Substitutions in a minibinder against a putative glycerophosphoryl diester phosphodiesterase

A methionine in a surface loop, next to a glycine, was the most distinctive residue of the site studied on this target, a putative glycerophosphoryl diester phosphodiesterase from Bacillales. The binder was a helical protein of 70 residues. All structures and outcomes below came from a computational model and, although plausible, were not verified by experiment.

Target sequence: MNSSIDLYAHRGFSGRYPENTMIAFEEARKMQVAGIELDVQLTKDGEIVVIHDERIDRTTNGMGYVQEFSYKQLRLFDAGSWYDSRFSKQSIPTLVEVFEWMMDKKTKITVNIELKNDRIYYPKLEEKVLRLIDEFDLEDQVILSSFNYDSLAKVRSLHSYIPTGFLFEGVSEDAIGKAKSIGAHLHCDMSFALSAYGKKAKQEGLDLRVYTINEMDNFLKLQQVSVKVVMTDYPNRFSSTMFKG

Starting binder sequence: DKKEEYSEEIKELIAKLEKLVEKITDPEERRRLEKAIAVLKEVAKNNSDNLEIVVEIAKLFLKFAEKQLK

Folding the sequences together gives this model.
Amino acid sequence: MNSSIDLYAHRGFSGRYPENTMIAFEEARKMQVAGIELDVQLTKDGEIVVIHDERIDRTTNGMGYVQEFSYKQLRLFDAGSWYDSRFSKQSIPTLVEVFEWMMDKKTKITVNIELKNDRIYYPKLEEKVLRLIDEFDLEDQVILSSFNYDSLAKVRSLHSYIPTGFLFEGVSEDAIGKAKSIGAHLHCDMSFALSAYGKKAKQEGLDLRVYTINEMDNFLKLQQVSVKVVMTDYPNRFSSTMFKG
Amino acid sequence: DKKEEYSEEIKELIAKLEKLVEKITDPEERRRLEKAIAVLKEVAKNNSDNLEIVVEIAKLFLKFAEKQLK
Repeated sequence: MNSSIDLYAHRGFSGRYPENTMIAFEEARKMQVAGIELDVQLTKDGEIVVIHDERIDRTTNGMGYVQEFSYKQLRLFDAGSWYDSRFSKQSIPTLVEVFEWMMDKKTKITVNIELKNDRIYYPKLEEKVLRLIDEFDLEDQVILSSFNYDSLAKVRSLHSYIPTGFLFEGVSEDAIGKAKSIGAHLHCDMSFALSAYGKKAKQEGLDLRVYTINEMDNFLKLQQVSVKVVMTDYPNRFSSTMFKG
Repeated sequence: DKKEEYSEEIKELIAKLEKLVEKITDPEERRRLEKAIAVLKEVAKNNSDNLEIVVEIAKLFLKFAEKQLK
């Protein structure tokens, strides 16, 4: 039996390192994960930065909205000490820094890039991200996801084959139809994946990519229904599963 | 000379922020602003060659804090 689940590190190895930082990504890479997941937004001056919340308050020592700072301002904030003081030298990364790190390490990991455009409108976020992917020749190592369906439809209209993932919560009846209409895969929680709709989605050729799974018992349930990807804060808890081939 | 002007402006902006701390009644918002003031002092100390950026951050902190009082 060669059935296996690919592990993605959710915001990097965020269970032991500050989320959405270069150290969290590097430590995930050392764990030999299949991919990393990260979140992107735009600064006032249009830099693509890696951060989950629309405000910087939770994961940095600053306060305010990402979109109101230039990147030069944002880089002065400590993005690691909120987690542990030993990470005080971590900064909010740019997507450029992530891609440069991928080239420098010559890694084949996949980067799932979540477009954080479901609460704040970021003009041209999709175009900027796609252009950067093209500049680095990384089309075969990225997946774009969002809770914003229209953003994913826009991505598909701008690029014919980069994989996309439709993020949603709960047991959603219409998620299959929405995903199929724009050629997206399903980025879902465990309740959907274990439901009759999860079974139907797989029968219709859609991949299930499940977030966020931190406990082995839940991983084992998802293994029984052959999901494609599990996103976890703790790749270290699942290291024995990564060697199955 | 410009460095001295920026340093004085930062001190004035910090003083304004410190006065706003006294007006904030929500304990979580007060702690957030106090932390931001401490960070601003630290960033100014560590970036003495880039004080213009620190002035701009201080202005943004003041803007955010003033919105909280409305």

The methionine, M63, adjoined a nonpolar patch formed by the target's F69, L76 and F77, with charged and polar residues around it. The binder met this surface with its second and third helices. Each candidate carried one substitution and was compared with the working design, the best found up to that point.

1. Substituting R to E at position 32, in the second helix, left predicted affinity about the same. The arginine had rested against the target's M63, close to the like charge of R55. Glutamate removed that pairing but made no stable contact, so gain and loss may have cancelled.

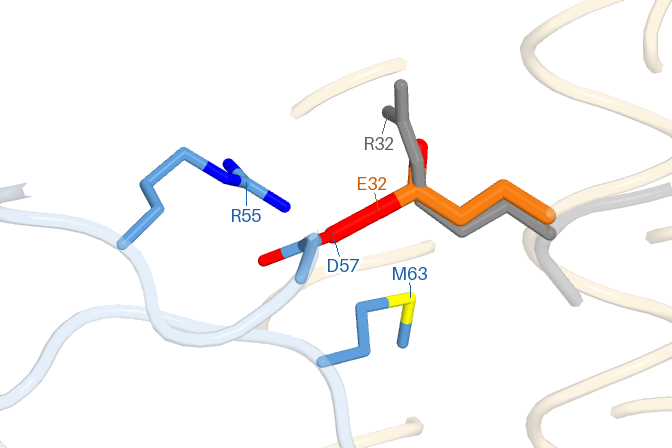
R to E at position 32 near the target's R55, D57 and M63, with the old side chain gray, the new one orange and target residues blue. In every panel, a dashed line is a polar contact in that particular model; the text counts only contacts that most of the models share.

2. Changing L to R at position 60, in the third helix, was predicted to weaken binding. Leucine had lain against the target's F69. Arginine kept that contact and hydrogen-bonded to the backbone of E68, but it also approached the target's K44, and repulsion between the positive charges may have outweighed the bond.

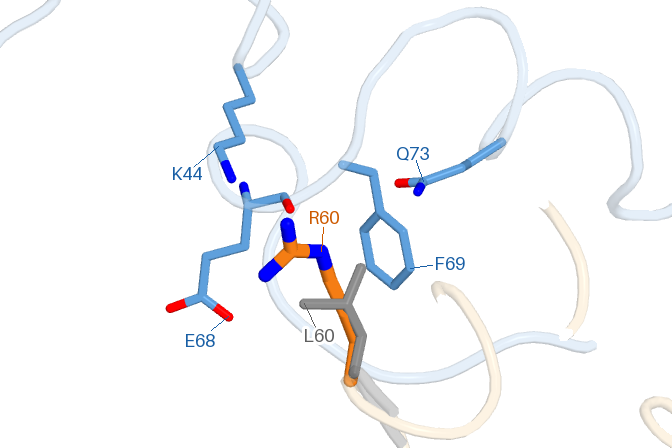
L to R at position 60, with the target's K44, E68 and F69.

3. With L to F at position 60, predicted affinity decreased. The ring touched the target's E68 as well as F69. Since an uncharged side chain also did worse than leucine, excess size offered an explanation common to phenylalanine and arginine.

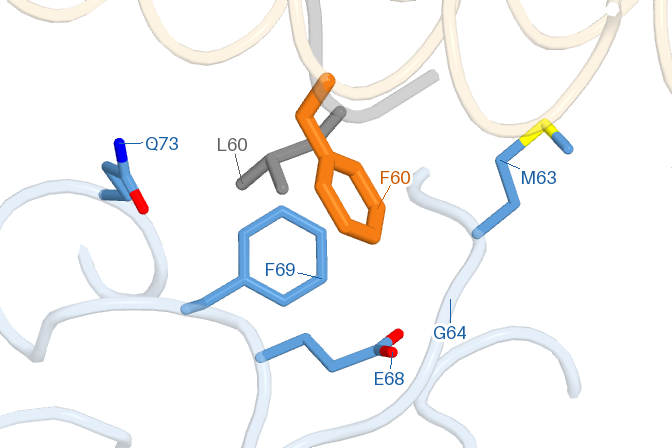
L to F at position 60, with the target's E68 and F69.

4. The substitution K to Y at position 63 of the binder had a neutral predicted effect. Neither side chain made lasting contact with the target from this part of the third helix, so the aromatic ring had no evident partner.

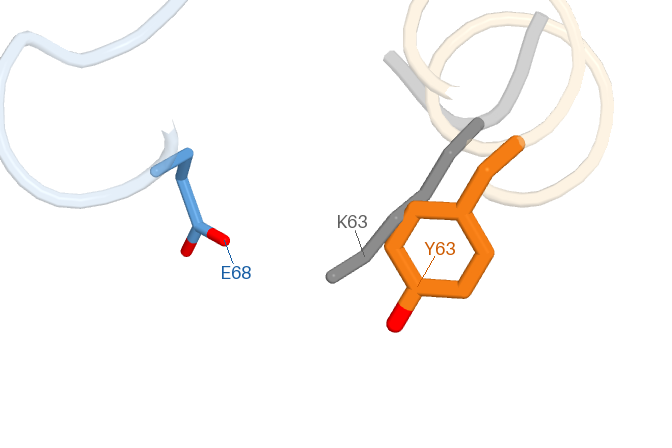
K to Y at binder position 63, with the target's E68.

5. Predicted binding was little altered by K to P at position 35, in the second helix. Lysine had only grazed the target's N61, and proline, which usually strains a helix, had no consistent contact. Elsewhere, the binder's L17 reached the target's M63 and its E29 formed a salt bridge with R55, without net benefit.

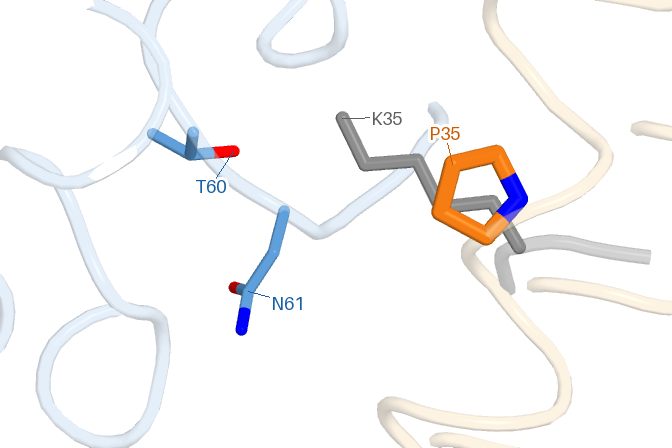
K to P at position 35, with the target's T60 and N61.

6. For V to Q at position 39, also in the second helix, predicted affinity held steady. Glutamine preserved valine's contacts with the target's N61 and F77 and added a hydrogen bond to N61. That bond may only have repaid the cost of taking the amide out of water.

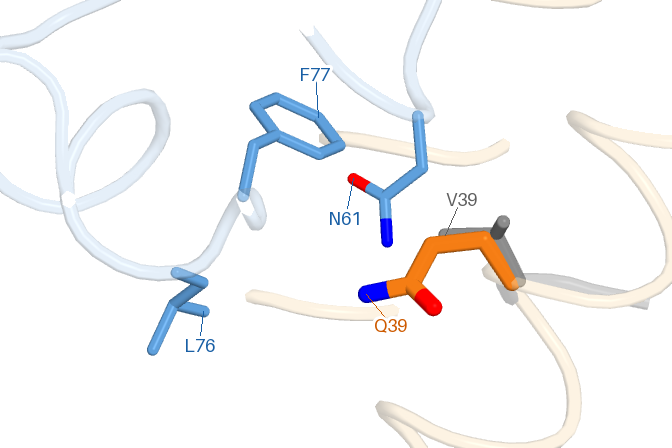
V to Q at position 39, with the target's N61 and F77.

7. The predicted effect of I to S at position 53, in the third helix, was negative. Isoleucine had spanned the target's K72, Q73 and L76, whereas serine reached only L76. The small polar side chain probably left too much of this helical surface uncovered.

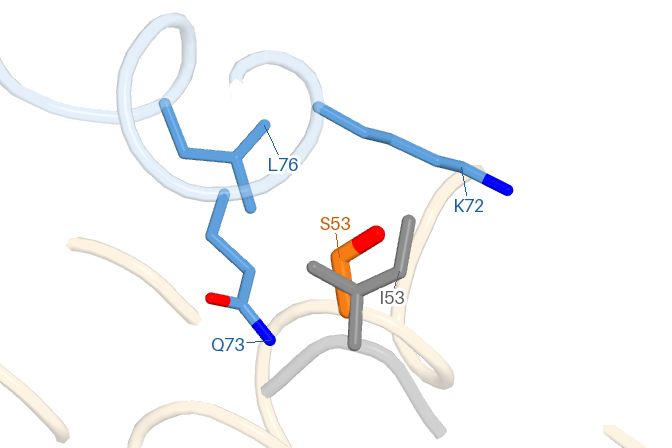
I to S at position 53, with the target's K72, Q73 and L76.

8. Substituting F to Y at position 61, in the third helix, was predicted to strengthen binding. Phenylalanine had sat among the target's M63, F69 and F77. Tyrosine stayed against M63 and hydrogen-bonded to its backbone, although the contacts with F69 and F77 lapsed in this model, as did that between the binder's V39 and F77. The hydroxyl probably helped by anchoring the ring to the loop, and this candidate became the working design.

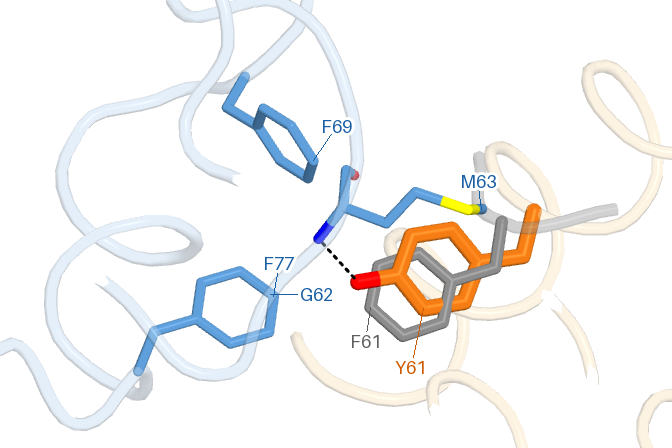
F to Y at position 61, with the target's M63, F69 and F77.

9. Changing K to V at position 35 made no appreciable difference to predicted affinity. Neither residue engaged the target consistently in this background. Together with the proline result, this suggested that little depended on the lysine at this stage.

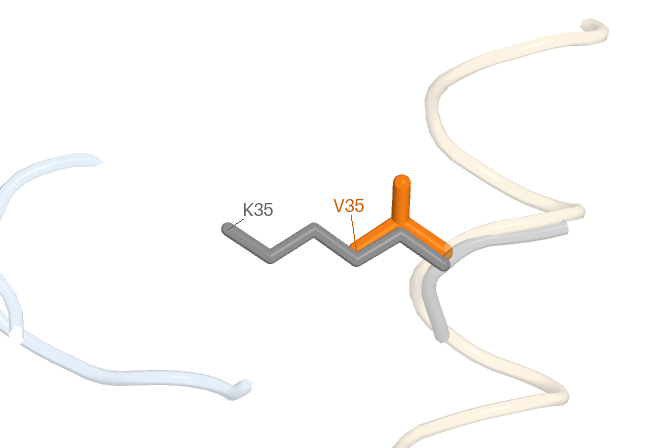
K to V at position 35, with no target residue near enough to be drawn.

10. With L to I at position 60, predicted binding stayed level. Isoleucine, equally large and similarly nonpolar, preserved the contact with the target's F69, consistent with a preference for this size. A salt bridge from the binder's E29 to the target's R55 appeared without improving the outcome.

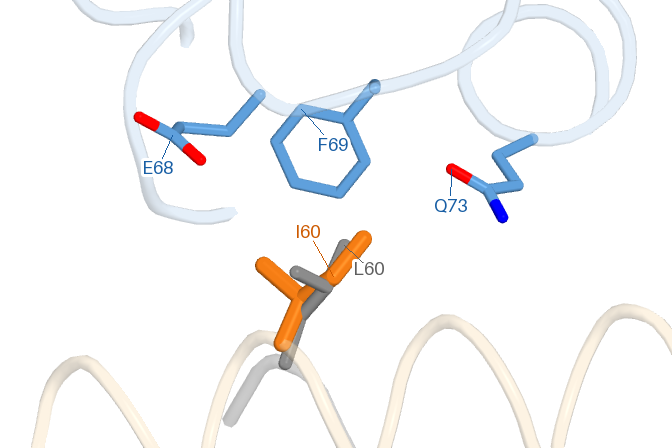
L to I at position 60, with the target's E68, F69 and Q73.

11. Predicted affinity increased with V to A at position 39. Both side chains touched the target's N61, so the contacts did not explain the gain. Alanine favors helices and might have let the binder sit closer to the loop. The substitution joined Y61 in the working design.

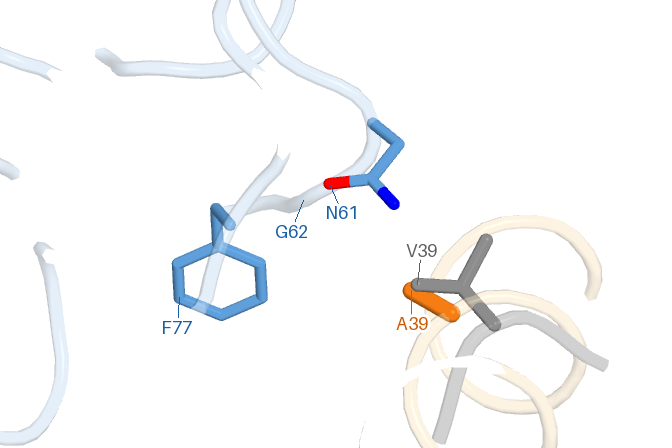
V to A at position 39, with the target's N61, G62 and F77.

12. The predicted effect of V to M at position 43, in the second helix, was positive. Valine had reached only the target's L76, while the longer, flexible methionine extended to F77 as well. Fuller coverage of the nonpolar patch probably accounted for the gain, even though the binder's F64 lost contact with the target's M63. M43 was carried forward with A39 and Y61.

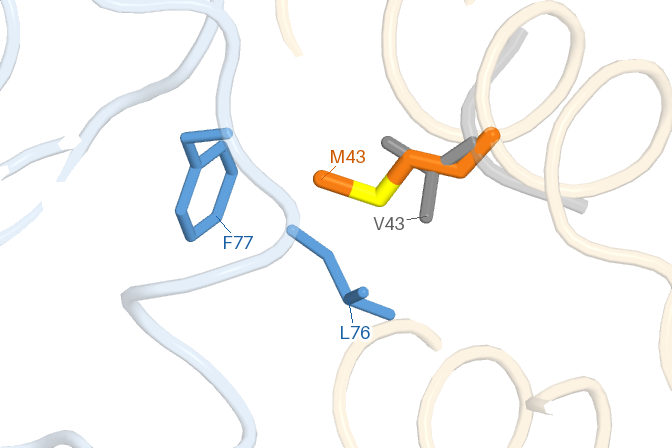
V to M at position 43, with the target's L76 and F77.

13. Substituting I to T at position 53 left predicted affinity essentially unchanged. Unlike serine, threonine maintained the contacts with the target's K72, Q73 and L76, and the binder's N47 also met L76. A branched side chain thus appeared sufficient here, even with a polar group.

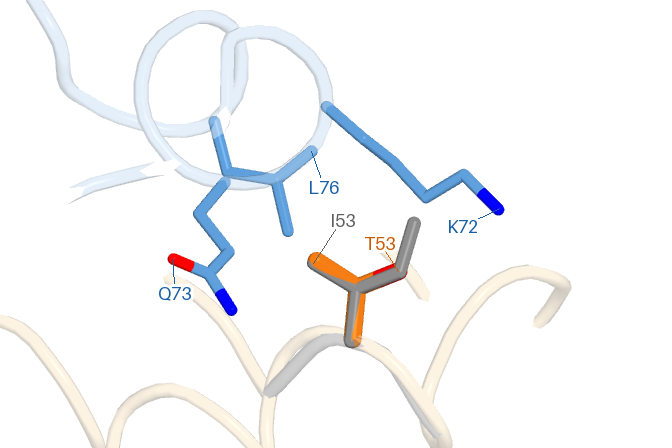
I to T at position 53, with the target's K72, Q73 and L76.

14. The change L to E at position 33, in the second helix, was predicted to be neutral. Both residues merely brushed the target's M63, which probably explained why a charge was tolerated. The binder's F64 regained its contact with M63, to no evident advantage.

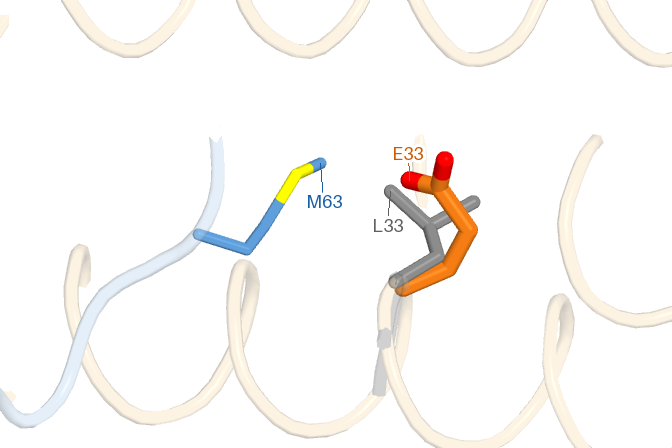
L to E at position 33, with the target's M63.

15. With A to N at position 36, in the second helix, predicted affinity decreased. Alanine had fitted against the target's M63. Asparagine kept that contact and hydrogen-bonded to the M63 backbone, and the binder's R32 and K35 also came against the methionine. However, the binder's Y61 no longer rested on it, suggesting that the larger residue had crowded the tyrosine.

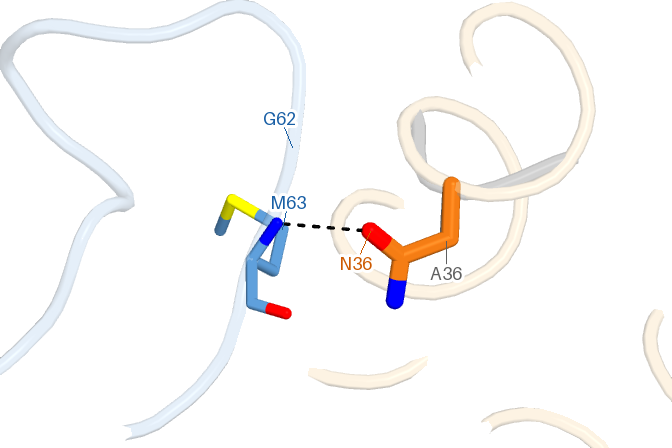
A to N at position 36, with the target's G62 and M63.

16. Repeated in the newer working design, L to I at position 60 again had a neutral predicted effect, and contact with the target's F69 persisted. The binder's R32 exchanged a salt bridge to the target's D57 for simple contact, while E29 paired with the target's R55. The binder's L33 met M63 and its F64 left E68, so these peripheral contacts seemed interchangeable.

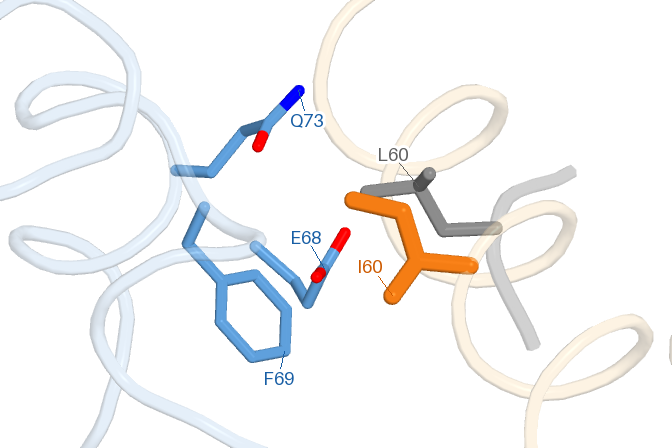
L to I at position 60 in the newer working design, with the target's E68, F69 and Q73.

17. Predicted affinity scarcely moved with R to Y at position 32. Arginine had formed a salt bridge with the target's D57 while lying near the like-charged R55; tyrosine simply leaned on D57. The binder's E29 entered a similar compromise, attracted to R55 but close to D57. The binder's L33 replaced A36 against the target's M63, and its F64 left E68. These adjacent opposite charges on the target may have limited what either binder charge could gain.

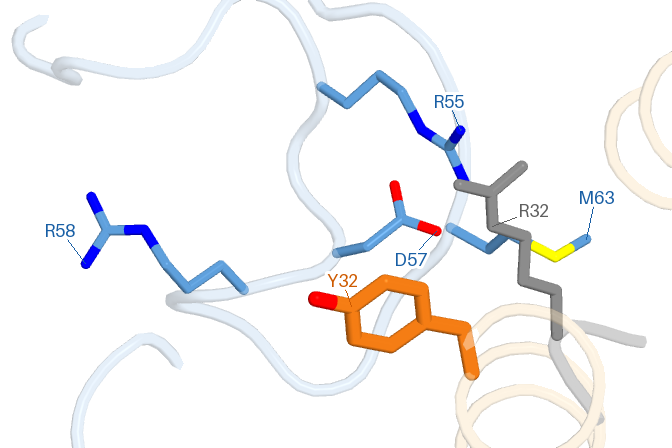
R to Y at position 32, with the target's R55, D57 and M63.

18. Changing F to N at position 64, in the third helix, was predicted to leave binding much as it was. Phenylalanine had lain against the target's E68, which asparagine hardly reached. A ring beside an acidic side chain had apparently contributed little.

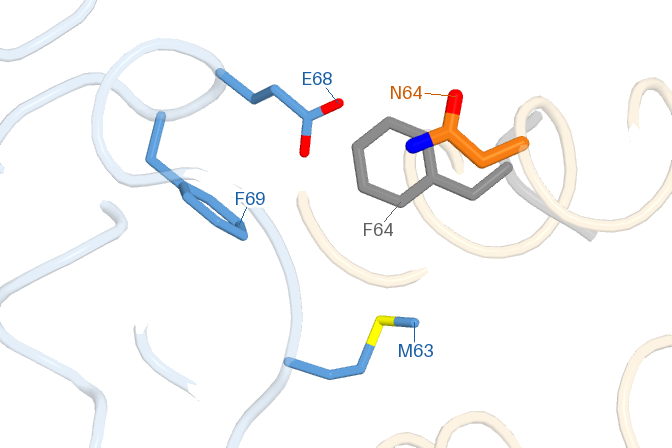
F to N at position 64, with the target's M63, E68 and F69.

The best design overall was candidate 12, which combined F to Y at position 61, V to A at position 39 and V to M at position 43. It was predicted to bind far better than the starting design, and its interface was modelled with confidence.

Final binder sequence: DKKEEYSEEIKELIAKLEKLVEKITDPEERRRLEKAIAALKEMAKNNSDNLEIVVEIAKLYLKFAEKQLK

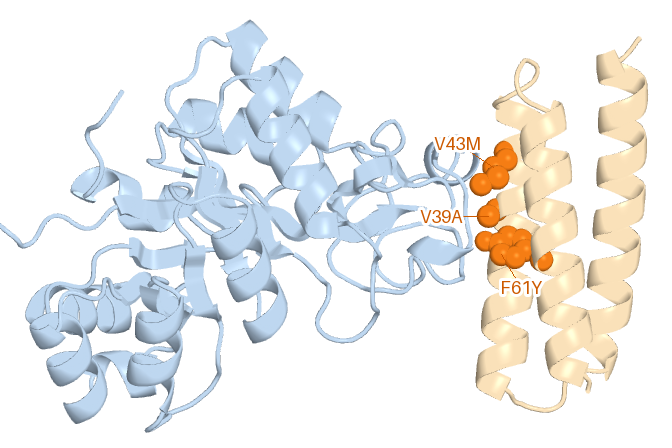
The final complex, with the target pale blue, the binder pale orange and the side chains that differ from the start shown as orange spheres.

Taken together, the predictions favored a binder that covered the target's nonpolar patch and fitted closely against the M63 loop. Tyrosine was preferred at binder position 61, where in the final model it bonded to the M63 backbone and also touched F69 and F77. Alanine suited positions 36 and 39, facing the target's M63 and N61, and methionine at 43 spanned L76 and F77. Position 53 called for a branched residue, isoleucine or threonine, against K72, Q73 and L76, and position 60 for leucine or isoleucine against F69. The binder's I57 contacted Q73, L76 and F77 but was never varied.

The substitutions tried at binder positions 32, 33, 35, 63 and 64 made little predicted difference. The predictions argued against arginine or phenylalanine at 60, serine at 53 and asparagine at 36, and an added hydrogen bond was favored only where the side chain appeared to fit the available space.